Designing a minibinder against a transporter-associated domain

The target is a transporter-associated domain-containing protein from Gemmatimonadota.

Target sequence: MVGQIYDEYDRPSGDSRPTPPAGTAPVITGSTPIREVNVAFGLELDEQDYTTIGGFLFGALGRLPKPGDQVAVKGALFEIVEMEGRRVGAVRVVRRAATGSEA

Starting binder sequence: SFFEEAVLRRIEELAKYSDAVNYHAARGLKMLREAKSVEELKRRFGELIRKYIEKFKEDREKILEIYRLIVLLAKRKFGQ

Predicted structure:
């Protein structure tokens, strides 16, 4: 056991959250290509050369998305965080690959 | 081909306009890959237009242009 724990590693001066919220999932832009979403999150969403996660979510919902909407797929839950006009601006991606029985 | 590449580039540009236009571009190109004839594709596009025409009138003209461009690709695919 070494005593390196005394260092002040993460003492940023900003007023940001001191620790990440538990269960915070990554947020991506709605313009992110589906190919990149698949690679980054290990998913198998139907790919086209220029399909974005925003266009995918539009199709899955069958209407213009709004903040708080959720779309479940194999391996992930997508939550709309923010709209930019007629496009999704930000999407939270919650990986669902765990096999645990808890909610 | 050069013609097909130009059409696809135009579709890609239109697809950046909104999520609805992006969805229809992607869906339409998938339908082109699966289609067995130009007539089949046009019929399916007509059904999608009826479903969405009232919901997104600001996107309507771009979605129609996407479908027209994909029909051009279909005519090349099926020799028409």
């Amino acid at each position: 056991m070494v005593g390196q724990i005394y260092d002040e590693y993460d003492r940023p001066s900003g007023d940001s959250r001191p620790t990440p919220p538990a269960g915070t999932a990554p947020v991506i832009t709605g313009s992110t290509p589906i190919r990149e979403v698949n690679v980054a999150f290990g998913l198998e969403l139907d790919e086209q050369d220029y399909t974005t996660i925003g266009g995918f979510l539009f199709g899955a919902l069958g209407r213009l998305p709004k903040p708080g909407d959720q779309v479940a797929v194999k391996g992930a839950l997508f939550e709309i965080v923010e709209m930019e006009g007629r496009r999704v601006g930000a999407v939270r991606v919650v990986r669902r690959a765990a096999t645990g029985s808890e909610a | 081909s050069f013609f097909e590449e130009a059409v696809l580039r135009r579709i890609e540009e239109l697809a950046k306009y909104s999520d609805a236009v992006n969805y229809h571009a992607a869906r339409g190109l998938k339908m082109l890959r699966e289609a067995k004839s130009v007539e089949e594709l046009k019929r399916r596009f007509g059904e999608l237009i009826r479903k969405y025409i009232e919901k997104f009138k600001e996107d309507r003209e771009k979605i129609l242009e996407i479908y027209r461009l994909i029909v051009l690709l279909a005519k090349r695919k099926f020799g028409q």

All structures and binding effects described here are computer predictions, not laboratory measurements.

The first design changes binder Ala20 to Phe. The alanine, in helix 2, rests against target Phe58. The predicted effect is strongly negative, and the starting sequence remains the baseline. The model cannot place the binder reliably, probably because there is no room for a second aromatic ring here.

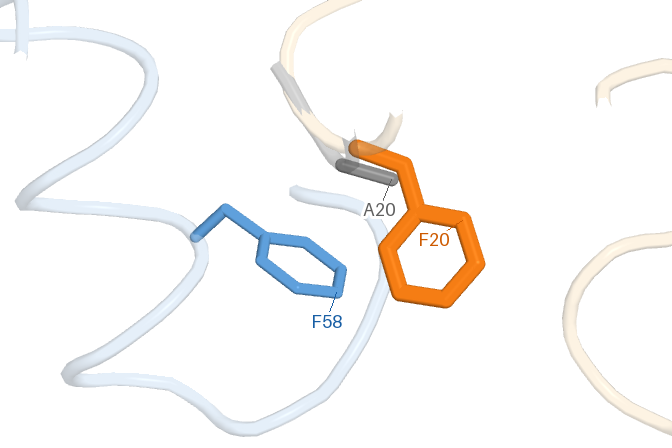
Ala20 to Phe beside target Phe58, with the old side chain gray, the new one orange and target residues blue. Here and below, any dashes link polar atoms that lie close in one sampled model; the description keeps to bonds found in a majority of the models.

Next, binder Lys57 to Gly removes a helix 4 side chain with no consistent target contact. The design scores level with the baseline and is not kept. Glycine makes no contact either, and neighboring binder Phe56 loses its hold on target Phe58 without apparent cost.

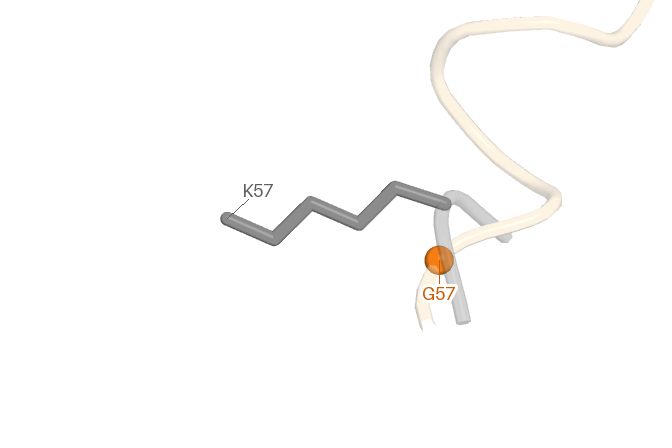
Lys57 to Gly, with no target residue near enough to draw.

Binder Glu58, also in helix 4, lies against target Arg86 and forms a salt bridge with it. Glu58 to Asp is disfavored by the calculation. The aspartate only grazes Arg86, and the binder shifts position. The charge is unchanged, so the shorter reach is the likely problem.

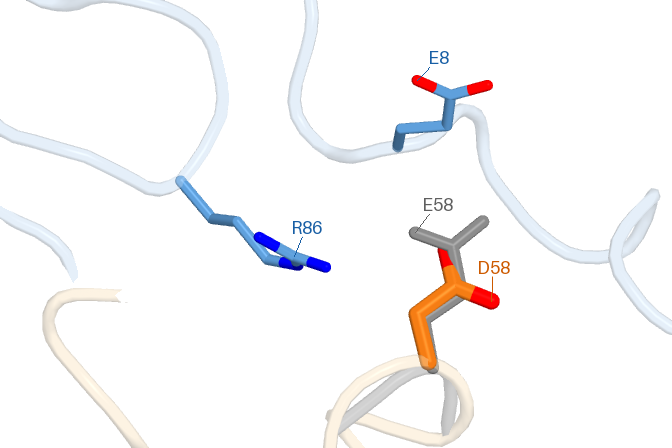
Glu58 to Asp with target Glu8 and Arg86, the old binder overlaid on the new pose.

Binder Ala20 to Met puts a flexible side chain where alanine meets target Phe58. This design scores below the baseline. Methionine still touches Phe58, but binder Asp19 and Phe56 no longer do. Together with the phenylalanine result, this suggests that bulk at position 20 crowds the interface.

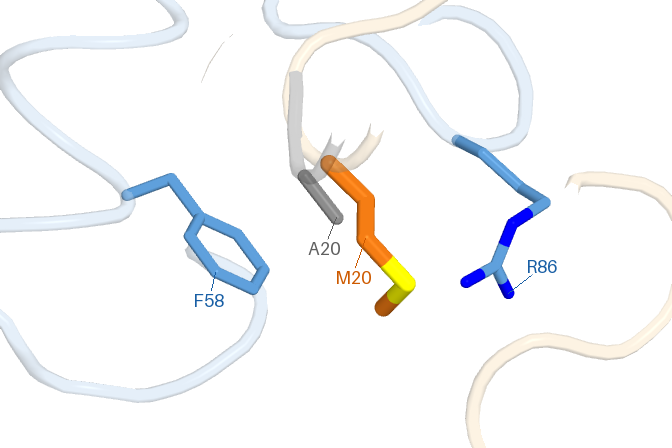
Ala20 to Met with target Phe58 and Arg86.

Binder Glu58 to Tyr replaces the salt bridge partner of target Arg86 with a neutral ring. The predicted effect is negative. Tyrosine lies against the arginine but cannot pair with its charge, and the salt bridge from binder Lys30 to target Asp46 also disappears. Either loss could contribute.

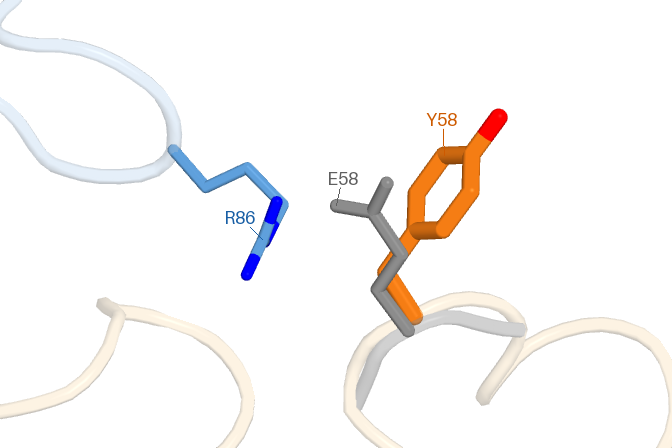
Glu58 to Tyr beside target Arg86.

Binder Leu41 to Ala trims a helix 3 residue that makes no regular contact with the target. The calculation favors it, and it becomes the baseline. Alanine also stays clear of the target, but binder Tyr52 now meets target Gly62, while the bridge from binder Lys30 to target Asp46 is lost. The benefit is presumably indirect, perhaps from a change in how the binder's helices settle together.

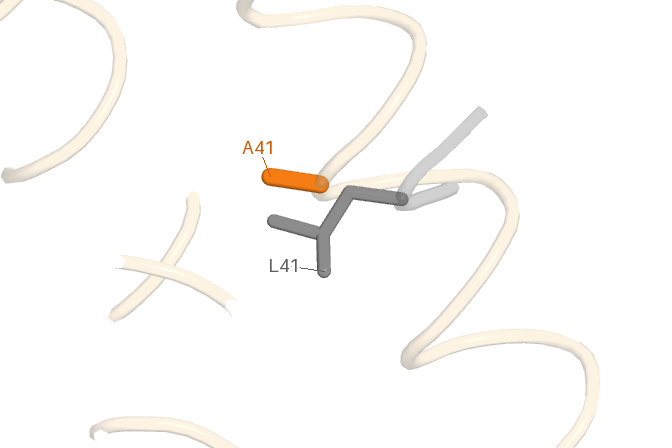
Leu41 to Ala, with no target residue close enough to show.

In this baseline, binder Ala26 in helix 2 sits against target Thr51. Ala26 to Gly scores above the baseline and is carried forward. The glycine just brushes target Gln48 and Thr51, and binder Lys30 regains its salt bridge to target Asp46. Glycine usually costs helix stability, but removing the methyl group may let this helix fit more easily against the target loop.

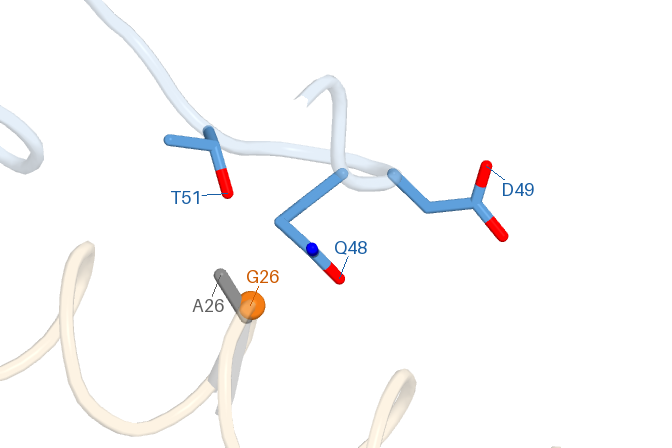
Ala26 to Gly with target Gln48, Asp49 and Thr51.

Two helix 2 edits come together in the next design, binder Tyr23 to Glu and Arg33 to Tyr. Tyr23 covers target Gly55, Phe58 and Gly59, while Arg33 hydrogen-bonds to target Gln48 and forms a salt bridge with Asp49. The pair is strongly disfavored by the calculation, and no dependable binding arrangement emerges. A charge on a nonpolar patch and a lost salt bridge are both plausible causes, which this design cannot separate.

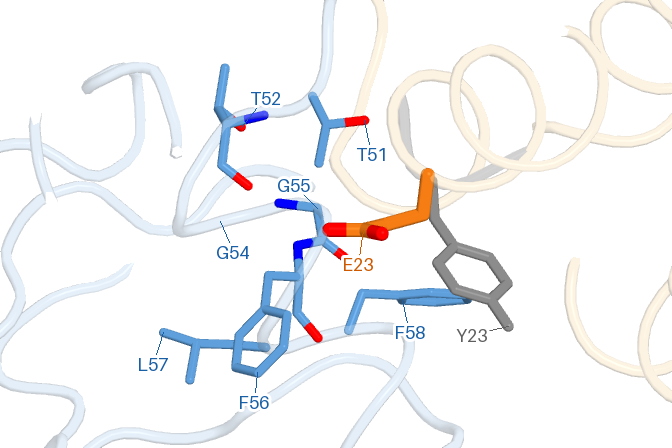
Tyr23 to Glu overlaid on the earlier pose, with target Thr51, Thr52, Gly54, Gly55, Phe56, Leu57 and Phe58.

Binder Asn22 to Ser alters a well-connected helix 2 residue. The asparagine hydrogen-bonds to the backbone of target Tyr50 and Thr52 and to the Thr52 side chain, and nestles against Thr51, Thr52 and Gly55. The design scores far below the baseline. Serine keeps only the bond to the Thr52 side chain, and seems too short to reach the loop's backbone.

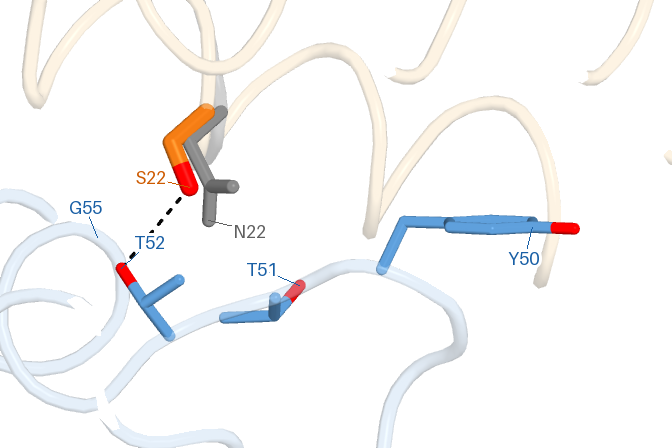
Asn22 to Ser with target Tyr50, Thr51, Thr52 and Gly55.

Binder Glu58 to Tyr now returns on the updated baseline, where the glutamate touches target Arg86 without a salt bridge. The predicted effect is neutral, and the edit is not kept. Tyrosine again lies against Arg86, and binder Lys30 again loses target Asp46. The contrast with the earlier attempt may arise because position 58 has no salt bridge to give up this time.

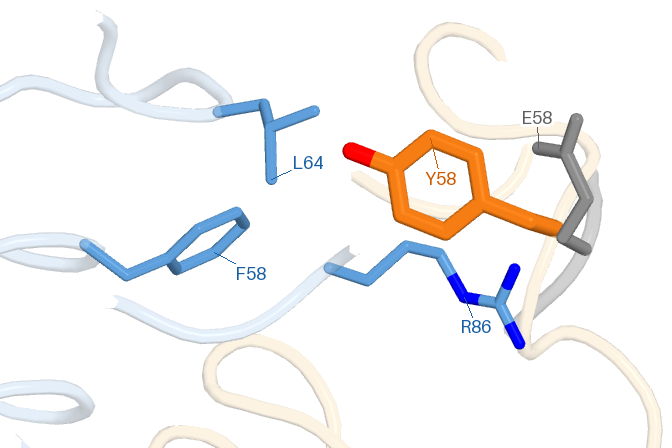
Glu58 to Tyr with target Phe58, Leu64 and Arg86.

Binder Asn22 to Glu puts a longer, charged side chain into the hydrogen-bond network at target Tyr50 and Thr52. The calculation strongly disfavors it. Glutamate still bonds to Thr52 and gains a salt bridge to target Arg87, as does binder Asp19. However, the bond to the Tyr50 backbone is gone, and binder Glu12 loses Tyr50 too. Asparagine's amide can both donate and accept hydrogen bonds, whereas a carboxylate only accepts. Both replacements lose the Tyr50 bond, suggesting that this loop needs a donor of the right length.

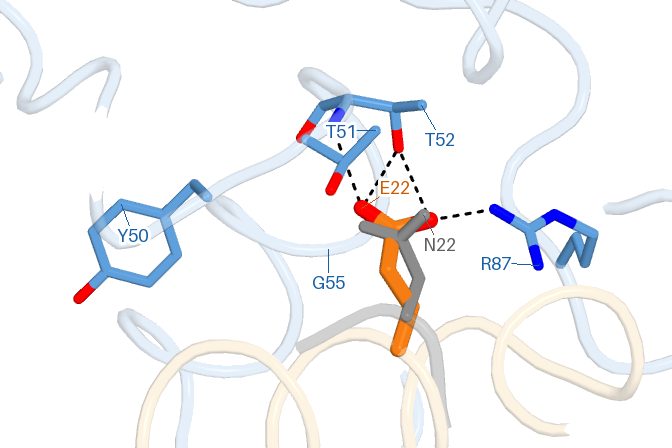
Asn22 to Glu with target Tyr50, Thr51, Thr52, Gly55 and Arg87.

Binder Ala15 to Gly is next combined with Arg27 to Lys. Ala15, in helix 1, only skims target Tyr50, and Arg27, in helix 2, has no lasting contact. The predicted effect is positive, and the pair enters the baseline. Gly15 sits clear of the target, while the backbone of Lys27 hydrogen-bonds to target Gln48, which binder Arg33 releases. A subtle repositioning may be responsible, but neither edit can take the credit alone.

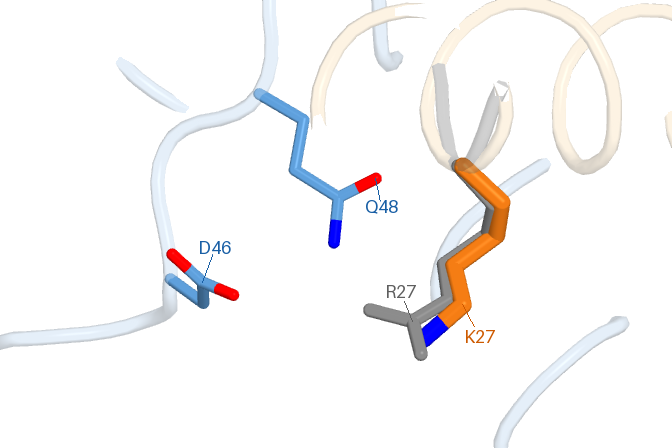
Arg27 to Lys with target Asp46 and Gln48.

Binder Glu12, in helix 1, leans on target Tyr50. With Glu12 to Phe, the design scores far below the baseline, and the model finds no trustworthy placement for it. Aromatic rings often stack well, but a bulky, rigid ring may not fit this spot.

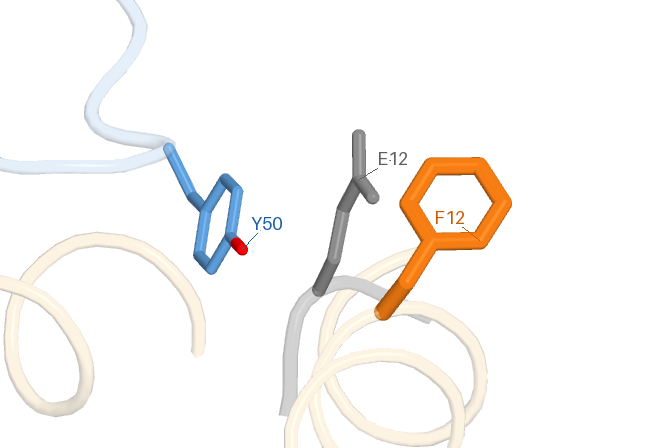
Glu12 to Phe overlaid on the earlier pose, beside target Tyr50.

The following design pairs binder Lys27 to Gln with Asp59 to Tyr. Lys27 makes the backbone bond to target Gln48, and Asp59, in helix 4, forms a salt bridge with target Arg86. The combination is disfavored by the calculation. Gln27 loses its contact, and Tyr59 touches Arg86 without pairing charges. Either change could outweigh a new backbone bond from binder Tyr17 to target Arg87.

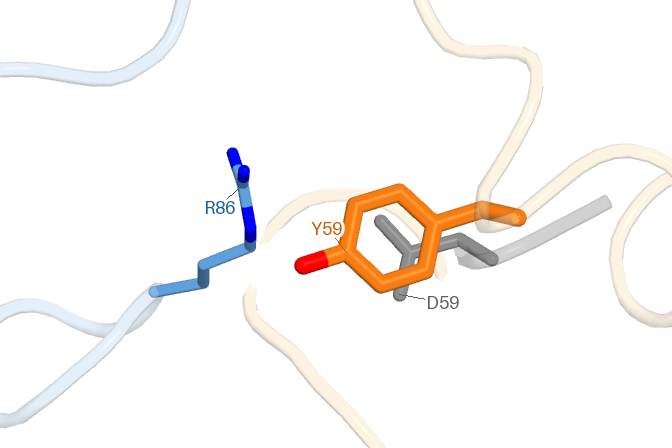
Asp59 to Tyr beside target Arg86.

Binder Leu8 to Met arrives with Tyr23 to Ser. Leu8, in helix 1, lightly touches target Tyr50, and Tyr23 spans target Gly55, Phe58 and Gly59. The predicted effect is large and negative. Met8 contacts Tyr50 more fully, and Ser23 bonds to the Gly55 backbone and still touches Phe58, but leaves Gly59 uncovered. Glycines expose a flat helix surface that suits a broad ring, so losing the tyrosine is the likelier cause, though it is not tested alone.

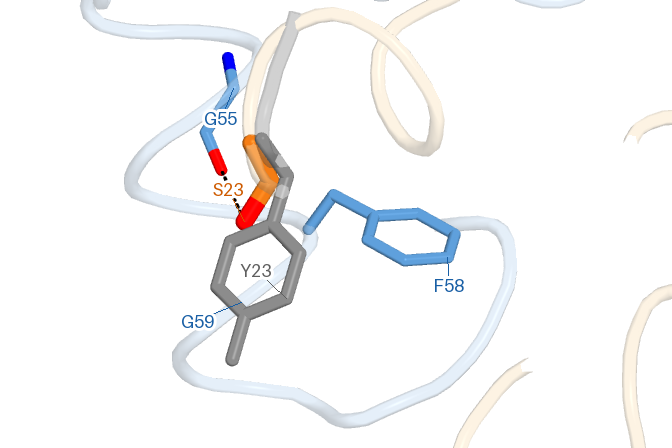
Tyr23 to Ser with target Gly55, Phe58 and Gly59.

Binder Glu12 to Leu offers target Tyr50 a branched, nonpolar neighbor in place of glutamate. The design scores below the baseline. Leucine keeps that contact, but binder Asn22 loses its bond to the Tyr50 backbone and binder Lys27 its bond to target Gln48. Like phenylalanine, leucine is bulkier near the backbone than glutamate and may disturb how the loop is held.

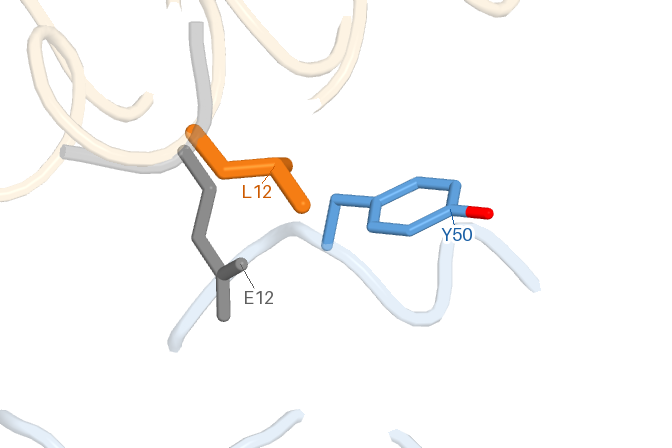
Glu12 to Leu beside target Tyr50.

Binder Leu8 to Phe enlarges a residue at the fringe of target Tyr50. The calculation has no clear preference, so the baseline stands. Phenylalanine makes the same glancing contact, probably too peripheral to matter.

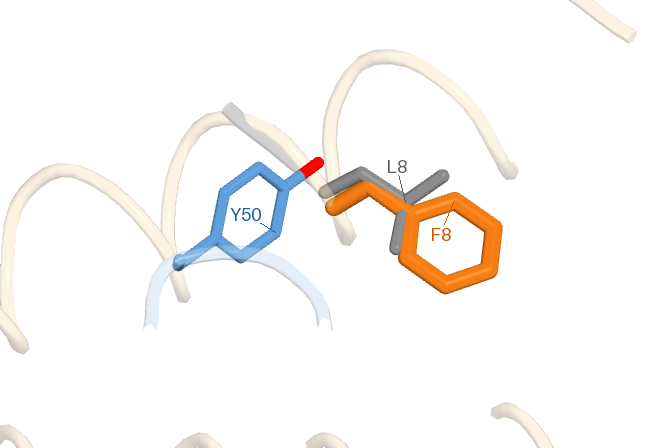
Leu8 to Phe near target Tyr50.

Binder Leu29 to Ala shortens a helix 2 side chain that presses against target Tyr50. The design scores about even with the baseline and is not adopted. Alanine still touches Tyr50, binder Ile11 joins it, and binder Tyr17 engages target Arg86, which may compensate for the smaller side chain.

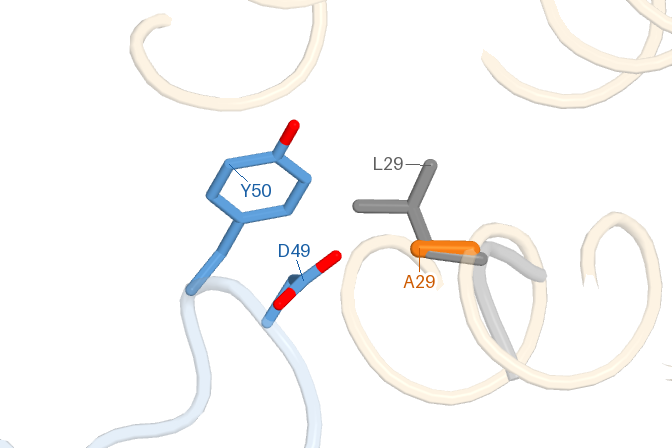
Leu29 to Ala with target Asp49 and Tyr50.

The best design overall carries Ala15 to Gly, Ala26 to Gly, Arg27 to Lys and Leu41 to Ala. It scores far above the starting binder, and its interface is predicted with confidence.

Final binder sequence: SFFEEAVLRRIEELGKYSDAVNYHAGKGLKMLREAKSVEEAKRRFGELIRKYIEKFKEDREKILEIYRLIVLLAKRKFGQ

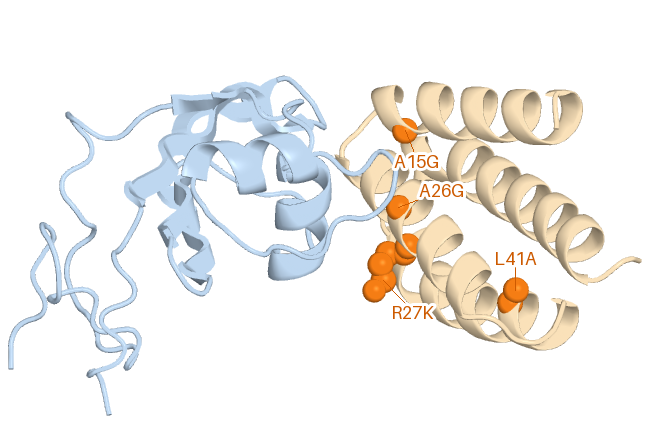
The final complex, with the target pale blue, the binder pale orange and the side chains that differ from the start as orange spheres.

For this target, the predictions favor a binder whose helix 2 fits closely against the Gln48 to Thr52 loop and the adjoining helix. Binder position 22 calls for asparagine to bond with the loop's backbone. Position 23 appears to need a broad ring over target Gly55, Phe58 and Gly59, although it was only changed alongside other edits. Positions 20 and 26 do best small, with alanine and glycine respectively. Binder Asp19, never edited, anchors the same helix through hydrogen bonds to the backbone of target Arg86 and Val88.

Around this center, the predictions favor glutamate at binder position 12 beside target Tyr50. The best design also keeps binder Glu58 and Asp59 paired with target Arg86, and binder Arg33 with target Asp49, though tyrosine can stand in at 58 when no salt bridge is at stake. Binder positions 8, 29 and 57 tolerate the single edits tried. The changes to avoid are bulk at 20, large nonpolar side chains at 12, a shorter acid at 58, and any trade of the Asn22 hydrogen bonds for new contacts elsewhere.